User: The target is Mini-ribonuclease 3 from Carboxydothermus: MEAKEYSPLALAYLGDAVYELLTREYVLERYGGKMGEVHKKSVSLVNARQQALAGELIEEYLTSEEREIFRRGRNAKGNYPRNVEVVVYRRSTGLEAVFGFLYLKGNIVRIKELFGLIVKLLENQGEAR

The starting nanobody, numbered sequentially like the target, is: QVQLQESGGGLVQPGGSLRLSCAASGSIYSILFEGWYRQDPGKGRELVALIGVTGAIIYAGSVKGRFTISRDNAKNTVYLEMSSLKPEDTAVYYCNAFVQLRGGPYRDFWGQGTQVTVSS

The predicted pose of the binder on its target:
């Protein structure tokens, strides 16, 4: 019943869908319904490397409770995709676990805030590099 | 739509202090983050500080410990208190609001900018 009682991988399973929904909402606005571009951009935003970068950038801004969930997701053992480094995959799972956790708690305002922070921090990395 | 009005810029000596203000109006209940970016001529805008709707605060490393962001919800105003100012803090400072419009996209809204000059 309590969101914390779910395994980290179960939280990440749900959080994958939550993060994808937010990504699709964001990308759809940016590309105005050109569905070929929307699909390509959505895939690029949800790939494990981008999610790992996002997790790295926002970790210090997580609440103590969210940080615990992030660490549990990052440390969870699972099946790793062949084309992704273990460190990258574990960080993307941690971020997804946080989104799954917040969704089960019904904290939609924090979900939107955290996703918005990710967007702004990723934009700054692009400009800096 | 969100409208932002900055104030408080000016000329100050190194080591001095300034307080920037940004009053928000319009669709302010859609705001997720508010805060400040700054821009040197010929460069892109650099994040300075943000405050989120849940109270989360973010500072650029270069201003941590010297700048303080705060929000007065009754006045819908965000403040940046800048202390120990250095010549490298010289820039145009832009108020920013990052919103998710009702049923729609994420948008940035920007103020007109206010000049901060720290003489060396």
């Amino acid at each position: 019943m309590e969101a914390k009682e779910y395994s980290p991988l179960a939280l990440a399973y749900l959080g994958d869908a939550v993060y994808e929904l937010l990504t699709r909402e964001y990308v759809l606005e940016r590309y105005g319904g050109k569905m070929g571009e929307v699909h390509k951009k959505s895939v690029s935003l949800v790939n494990a490397r981008q999610q790992a970068l996002a997790g790295e950038l926002i970790e210090e801004y997580l609440t103590s409770e969210e940080r615990e969930i992030f660490r549990r997701g990052r440390n969870a053992k699972g099946n790793y995709p062949r084309n992704v480094e273990v460190v990258v995959y574990r960080r993307s799972t941690g971020l997804e676990a946080v989104f799954g956790f917040l969704y089960l708690k019904g904290n939609i305002v924090r979900i939107k805030e955290l996703f918005g922070l990710i967007v702004k921090l990723l934009e700054n990395q692009g400009e800096a590099r | 739509q969100v409208q932002l009005q900055e104030s408080g810029g000016g000329l100050v000596q190194p080591g001095g202090s300034l307080r920037l203000s940004c009053a928000a109006s319009g669709s302010i209940y859609s705001i997720l983050f508010e805060g400040w970016y700054r821009q040197d001529p010929g460069k892109g805008r650099e994040l300075v500080a943000l405050i989120g709707v849940t109270g989360a605060i973010i500072y650029a490393g270069s201003v941590k410990g010297r700048f303080t962001i705060s929000r007065d919800n009754a006045k819908n105003t965000v403040y940046l208190e800048m202390s120990s100012l250095k010549p490298e803090d010289t820039a145009v400072y832009y108020c920013n609001a990052f919103v998710q419009l009702r049923g729609g996209p994420y948008r940035d809204f920007w103020g007109q900018g206010t000049q901060v000059t720290v003489s060396s």

All structures and effects on binding here are computed predictions, not measurements.

The first trial is Y106M, in CDR3, where the tyrosine lies against target Y26, F115 and G116. Is the nanobody a worse binder after this swap?

Expert: No, it is predicted to bind better, and it becomes the parent for the next swap. M106 rests against target K112 instead. Binder F33 moves from target E113 toward G116 and K120, and binder L47 gains a backbone hydrogen bond with target N124. The flexible methionine may let the interface settle more comfortably.

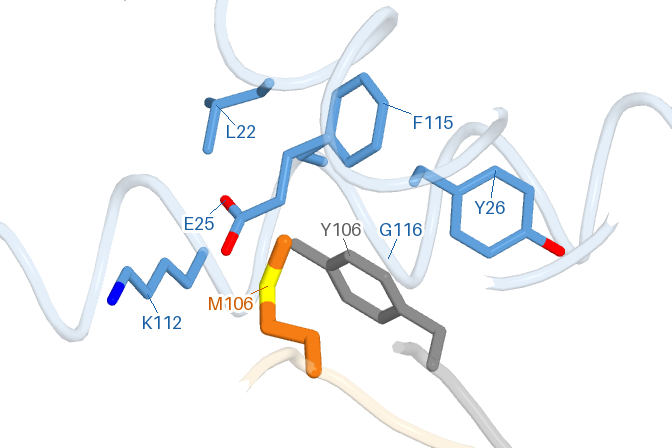
Y106M near target Y26, K112, F115 and G116, with the old side chain gray, the new one orange and target residues blue. Throughout, dashed lines are the polar contacts of just the one model drawn; the text goes by what most predictions agree on, which may be fewer bonds.

User: Binder T54, in CDR2, hydrogen-bonds to target R110 and E113, while G104, in CDR3, grazes target E25. Does T54G with G104P impair binding?

Expert: Yes, predicted binding is severely impaired. G54 keeps only a backbone hydrogen bond with target E113, P104 has no lasting contact, and the nanobody shifts. Losing threonine's hydroxyl is a plausible cause, though proline could also distort CDR3.

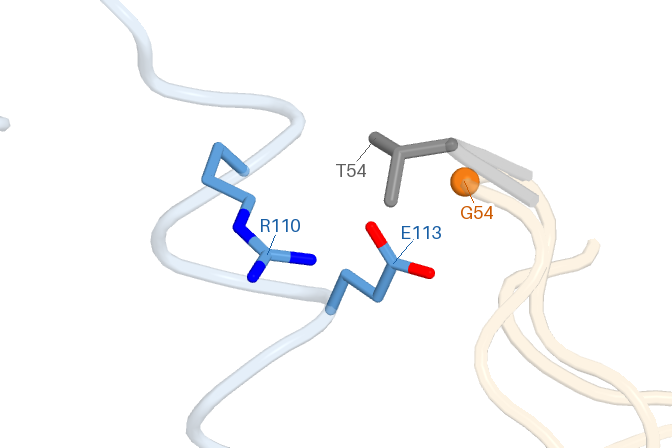
T54G beside target R110 and E113.

User: In CDR2, G52 brushes target E113 and I58 sits against target Y61 and L121. Would G52S with I58M make binding worse or better?

Expert: Much worse, by prediction. S52 hydrogen-bonds to target E113 and M58 keeps isoleucine's partners, but binder V53 and T54 lose their backbone hydrogen bonds with E113. Serine may draw the glutamate away from the loop, although neither swap is isolated.

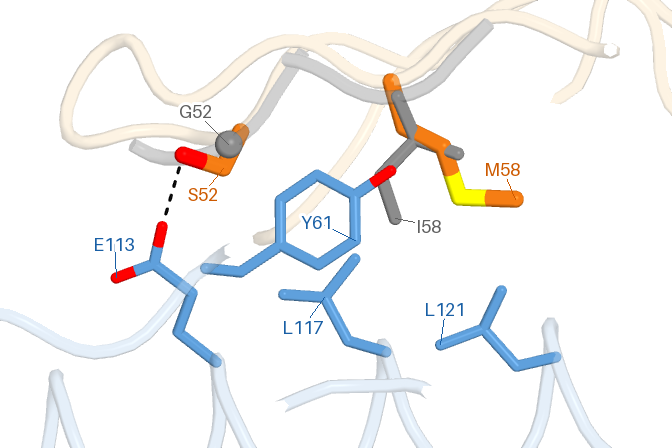
G52S and I58M with target Y61, E113, L117 and L121.

User: Binder T54 bonds to target R110 and E113. In CDR3, Q100 hydrogen-bonds to target K112 and D108 forms a salt bridge with target K120. Combining T54D, Q100Y and D108T would impair recognition: true?

Expert: True, predicted recognition suffers greatly, and no reliable binding arrangement emerges. D54 could repel target E113, and T108 cannot form the salt bridge, but the blame cannot be divided among the swaps.

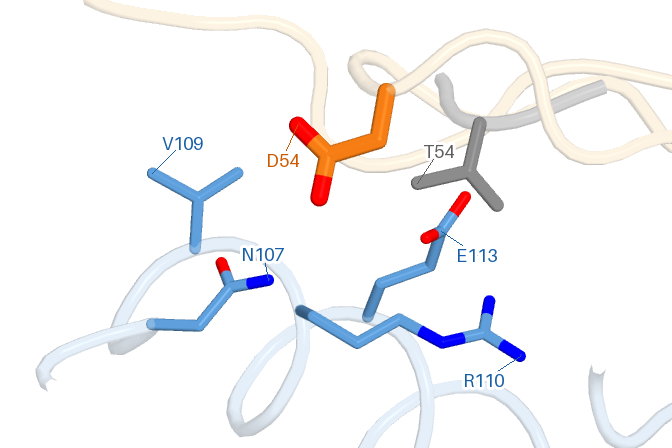
T54D near target V109, R110 and E113.

User: Binder Q100 leans on target K112 as well as hydrogen-bonding to it. Can the Q100D variant out-bind the parent?

Expert: No, it is predicted to fall short. D100 makes a salt bridge with K112, while binder L47 loses its backbone bond with target N124. The local contacts do not explain the decline, but an exposed charge pair may not repay the cost of displacing water.

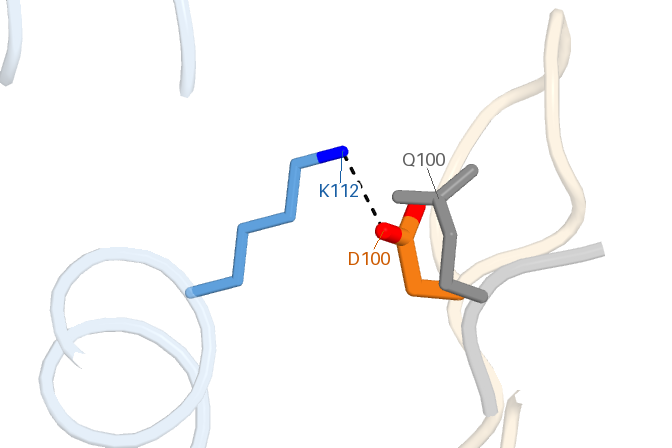
Q100D beside target K112.

User: Binder F33, in CDR1, touches target G116, L117 and K120. Is the nanobody a worse binder after F33Y?

Expert: Yes, it is predicted to bind far worse. Y33 contacts target E113 and L117, leaving G116 and K120. Only a hydroxyl is added, so this spot probably has little room for a longer ring with a polar tip.

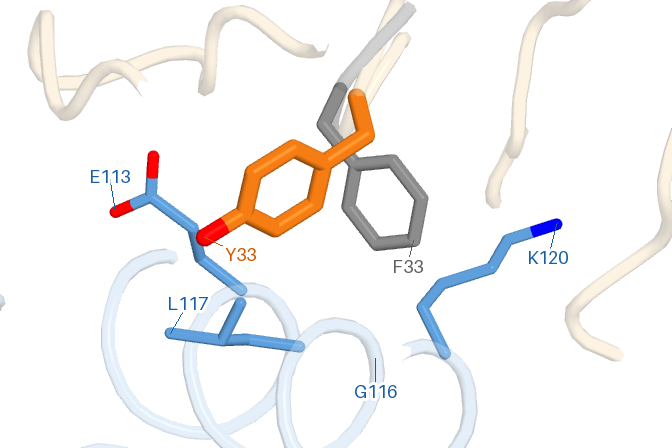
F33Y among target E113, G116, L117 and K120.

User: Binder G52 lies just within reach of target E113, and binder I58 meets target Y61 and L121. Does G52N with I58L impair binding?

Expert: Yes, predicted binding drops sharply, and the nanobody cannot be placed with confidence. Asparagine may crowd the loop around E113, or leucine's different branching may fit poorly.

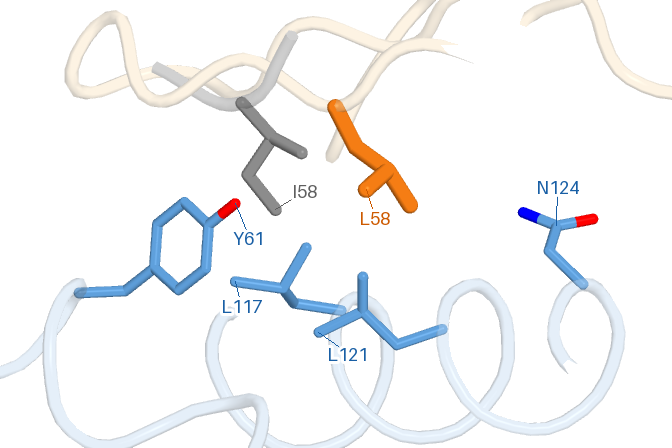
I58L near target Y61, L117, L121 and N124.

User: L32, in CDR1, contacts target K112, and P105, in CDR3, contacts target E29. Would L32W with P105Y make binding worse or better?

Expert: Far worse in the prediction, with no dependable complex to inspect. Both swaps introduce large rings that may not fit, and removing proline may also loosen CDR3.

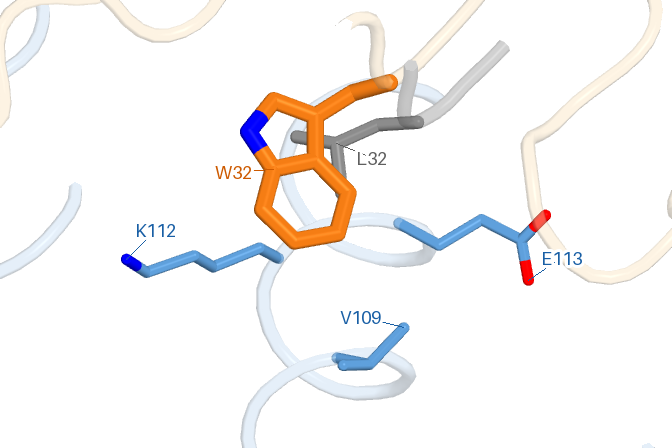
L32W near target V109, K112 and E113.

User: R107, in CDR3, forms a salt bridge with target E29. R107S would impair recognition: true?

Expert: Not true; predicted recognition stays about steady, and the parent is kept. S107 hydrogen-bonds to E29, while binder Q100 stops leaning on target K112. A neutral polar contact apparently serves about as well as the charge pair here.

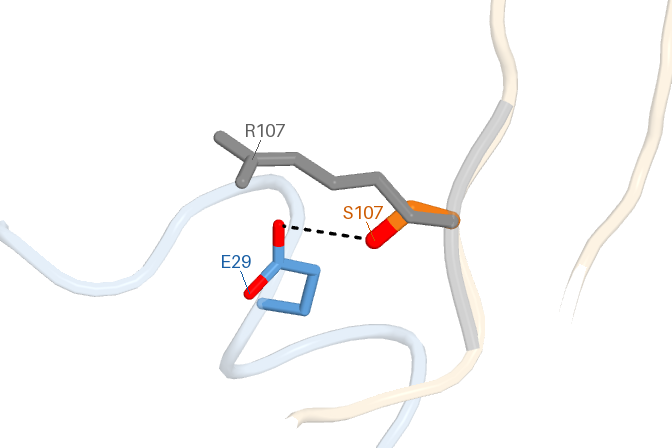
R107S beside target E29.

User: Binder T54 hydrogen-bonds to target R110 and E113, and binder D108 pairs with target K120. Can a variant with T54H and D108E out-bind the parent?

Expert: No, its predicted binding is weaker. H54 lies against target V109, R110 and E113, keeping hydrogen bonds only with E113. E108 still pairs with K120, but binder L47 loses contact with target N124. Either longer side chain might nudge the nanobody out of place.

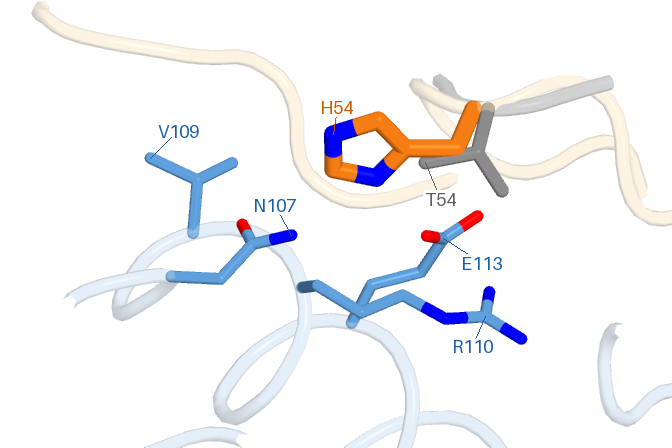
T54H among target V109, R110 and E113.

User: Is the nanobody a worse binder after D108E alone, which lengthens the partner of target K120?

Expert: Yes, it is predicted to bind worse, even though E108 forms salt bridges with both target R30 and K120. Binder L50 loses its contact with K120, so the shorter aspartate may hold that lysine in a better position. This swap could also account for the previous trial's decline.

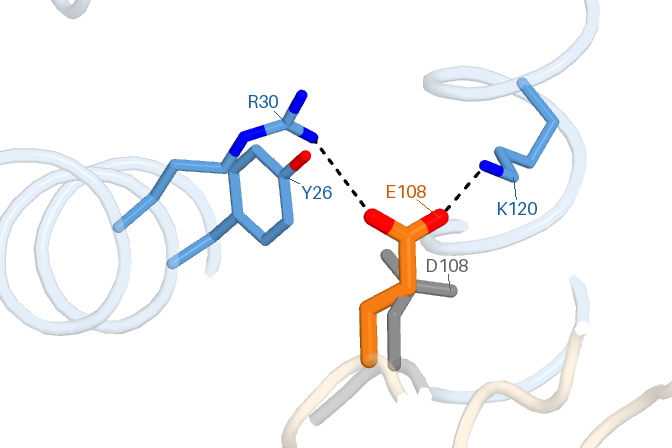
D108E with target Y26, R30 and K120.

User: Binder L32 rests on target K112, and binder I58 on target Y61 and L121. Does L32F with I58T impair binding?

Expert: Yes, modelled binding is heavily impaired, leaving no trustworthy arrangement. Threonine brings a hydroxyl to a greasy patch, and a ring at 32 may again be too bulky. Either could be responsible.

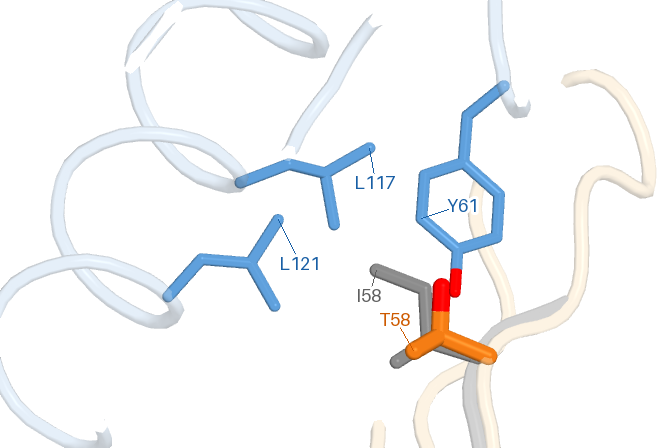
I58T laid onto the parent's pose, near target Y61, L117 and L121.

User: In CDR2, A56 grazes target Y61 and I58 contacts target Y61 and L121, while binder R107 pairs with target E29. Would A56I, I58V and R107K together make binding worse or better?

Expert: Better, by prediction, and this becomes the parent. I56 reaches target Y61, E113 and L117, V58 stays on Y61, and K107 lies against E29 and preserves the salt bridge. Isoleucine plausibly fills hydrophobic space that alanine leaves empty, but the gain belongs to the swaps as a set.

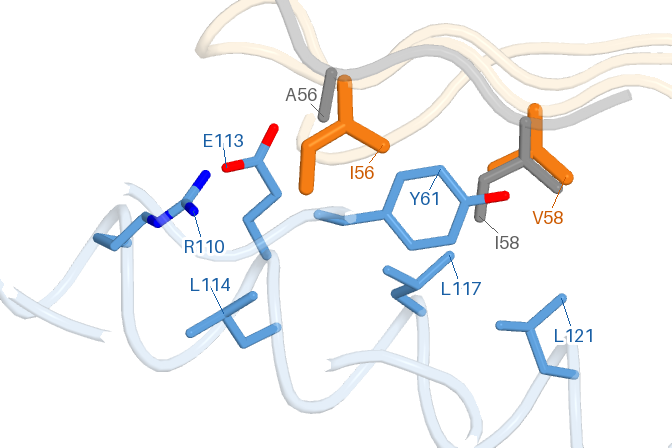
A56I and I58V with target Y61, E113, L117 and L121.

User: In CDR1, I28 has no stable target contact, while F33 now touches target E113, G116, L117 and K120. I28F with F33S would impair recognition: true?

Expert: Not true; predicted recognition improves, and both swaps join the parent. F28 has no stable contact either, and S33 only skims K120. However, binder L50 now meets target L117, and binder M106 meets target L22. Removing the ring at 33 may let other residues settle closer, which fits the F33Y result, though F28 could contribute indirectly.

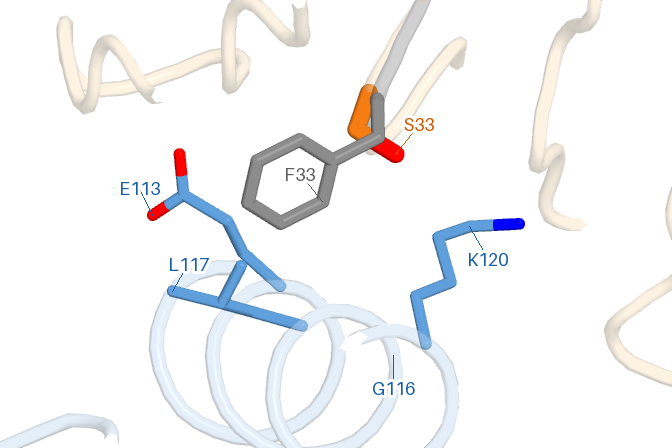
F33S among target E113, G116, L117 and K120.

User: Binder G52 still only brushes target E113. Can the G52N variant out-bind this parent?

Expert: No, it is predicted to fall far short, with no convincing placement on the target. Here the swap stands alone. Along with the earlier swaps at 52, it suggests that the loop needs glycine's small size or backbone freedom to cradle E113.

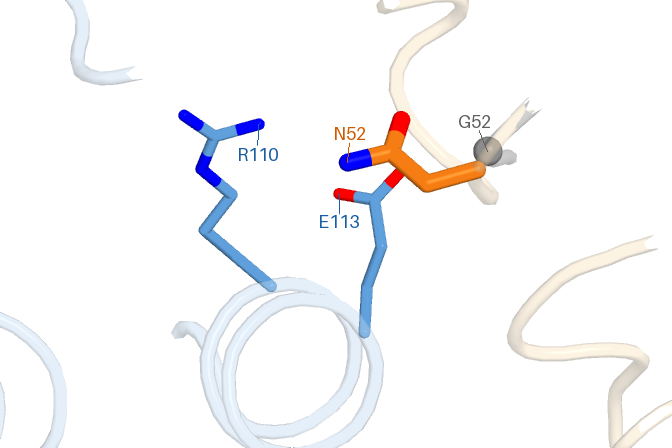
G52N laid onto the parent's pose, near target R110 and E113.

User: Binder T54 presses against target R110 and E113 and hydrogen-bonds to both, while I57, also in CDR2, grazes target Y61. Is the nanobody a worse binder after T54S with I57R?

Expert: No, it is predicted to bind about the same, so the parent stays. S54 keeps the hydrogen bonds without the close packing, R57 remains marginal, and binder I56 loses contact with target Y61 and L117. The hydroxyl at 54 seems to matter more than the methyl group.

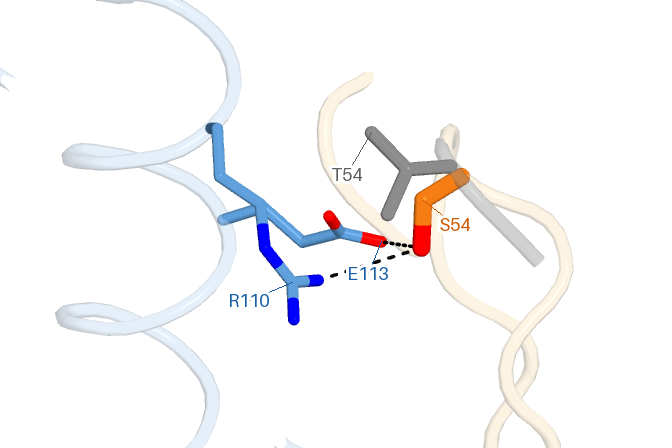
T54S beside target R110 and E113.

User: Binder I57 skims target Y61, binder G104 has no steady partner, and binder D108 pairs with target K120. Does combining I57R, G104N and D108E impair binding?

Expert: Yes, predicted binding is greatly impaired. The swapped positions keep much the same contacts, but binder L50 and I56 lose target L117, and I56 also loses target Y61. D108E probably contributes, given its effect alone, and replacing glycine may strain CDR3.

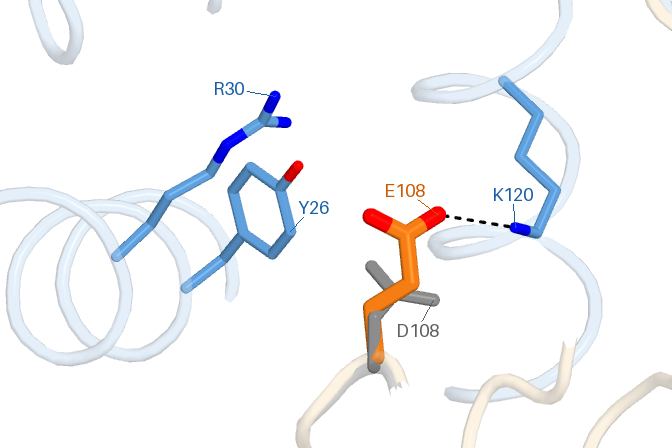
D108E near target Y26, R30 and K120.

User: Which design comes out best overall?

Expert: The last parent, carrying I28F, F33S, A56I, I58V, Y106M and R107K. It is predicted to bind far better than the starting nanobody, with a confidently modelled interface.

Its sequence is: QVQLQESGGGLVQPGGSLRLSCAASGSFYSILSEGWYRQDPGKGRELVALIGVTGIIVYAGSVKGRFTISRDNAKNTVYLEMSSLKPEDTAVYYCNAFVQLRGGPMKDFWGQGTQVTVSS

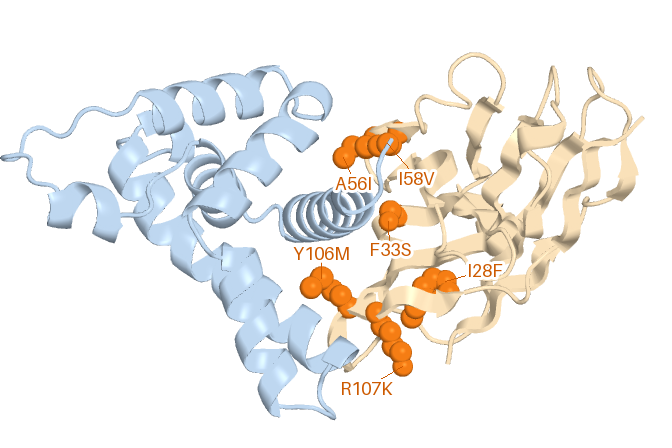
The whole final complex, with the target pale blue, the binder pale orange and side chains that differ from the start as orange spheres.

User: What does this target want from a binder?

Expert: The predictions favor a CDR2 that fits closely against the target's helices. Glycine at 52 appears to let the backbone of binder V53 and T54 hold target E113, while a small hydroxyl side chain at 54 bonds to target R110 and E113. Beside these, aliphatic binder residues L50, I56 and V58 cover the patch formed by target Y61 and L117.

In CDR3, they favor methionine over tyrosine at 106, against target L22, E25, K112 and F115. They also prefer neutral glutamine at 100 for target K112, and short, acidic aspartate at 108 for target K120, which binder N96 and F98 also engage. Position 107, facing target E29, accepts basic or small polar side chains, and serine works at 33, at least alongside F28.

They disfavor G52N, F33Y, Q100D and D108E, each tested alone. Aromatic rings at 32 and replacements for binder G104 also look risky, though only combined swaps support that. An added salt bridge is no assurance of better predicted binding on this surface, where fit seems to count for more.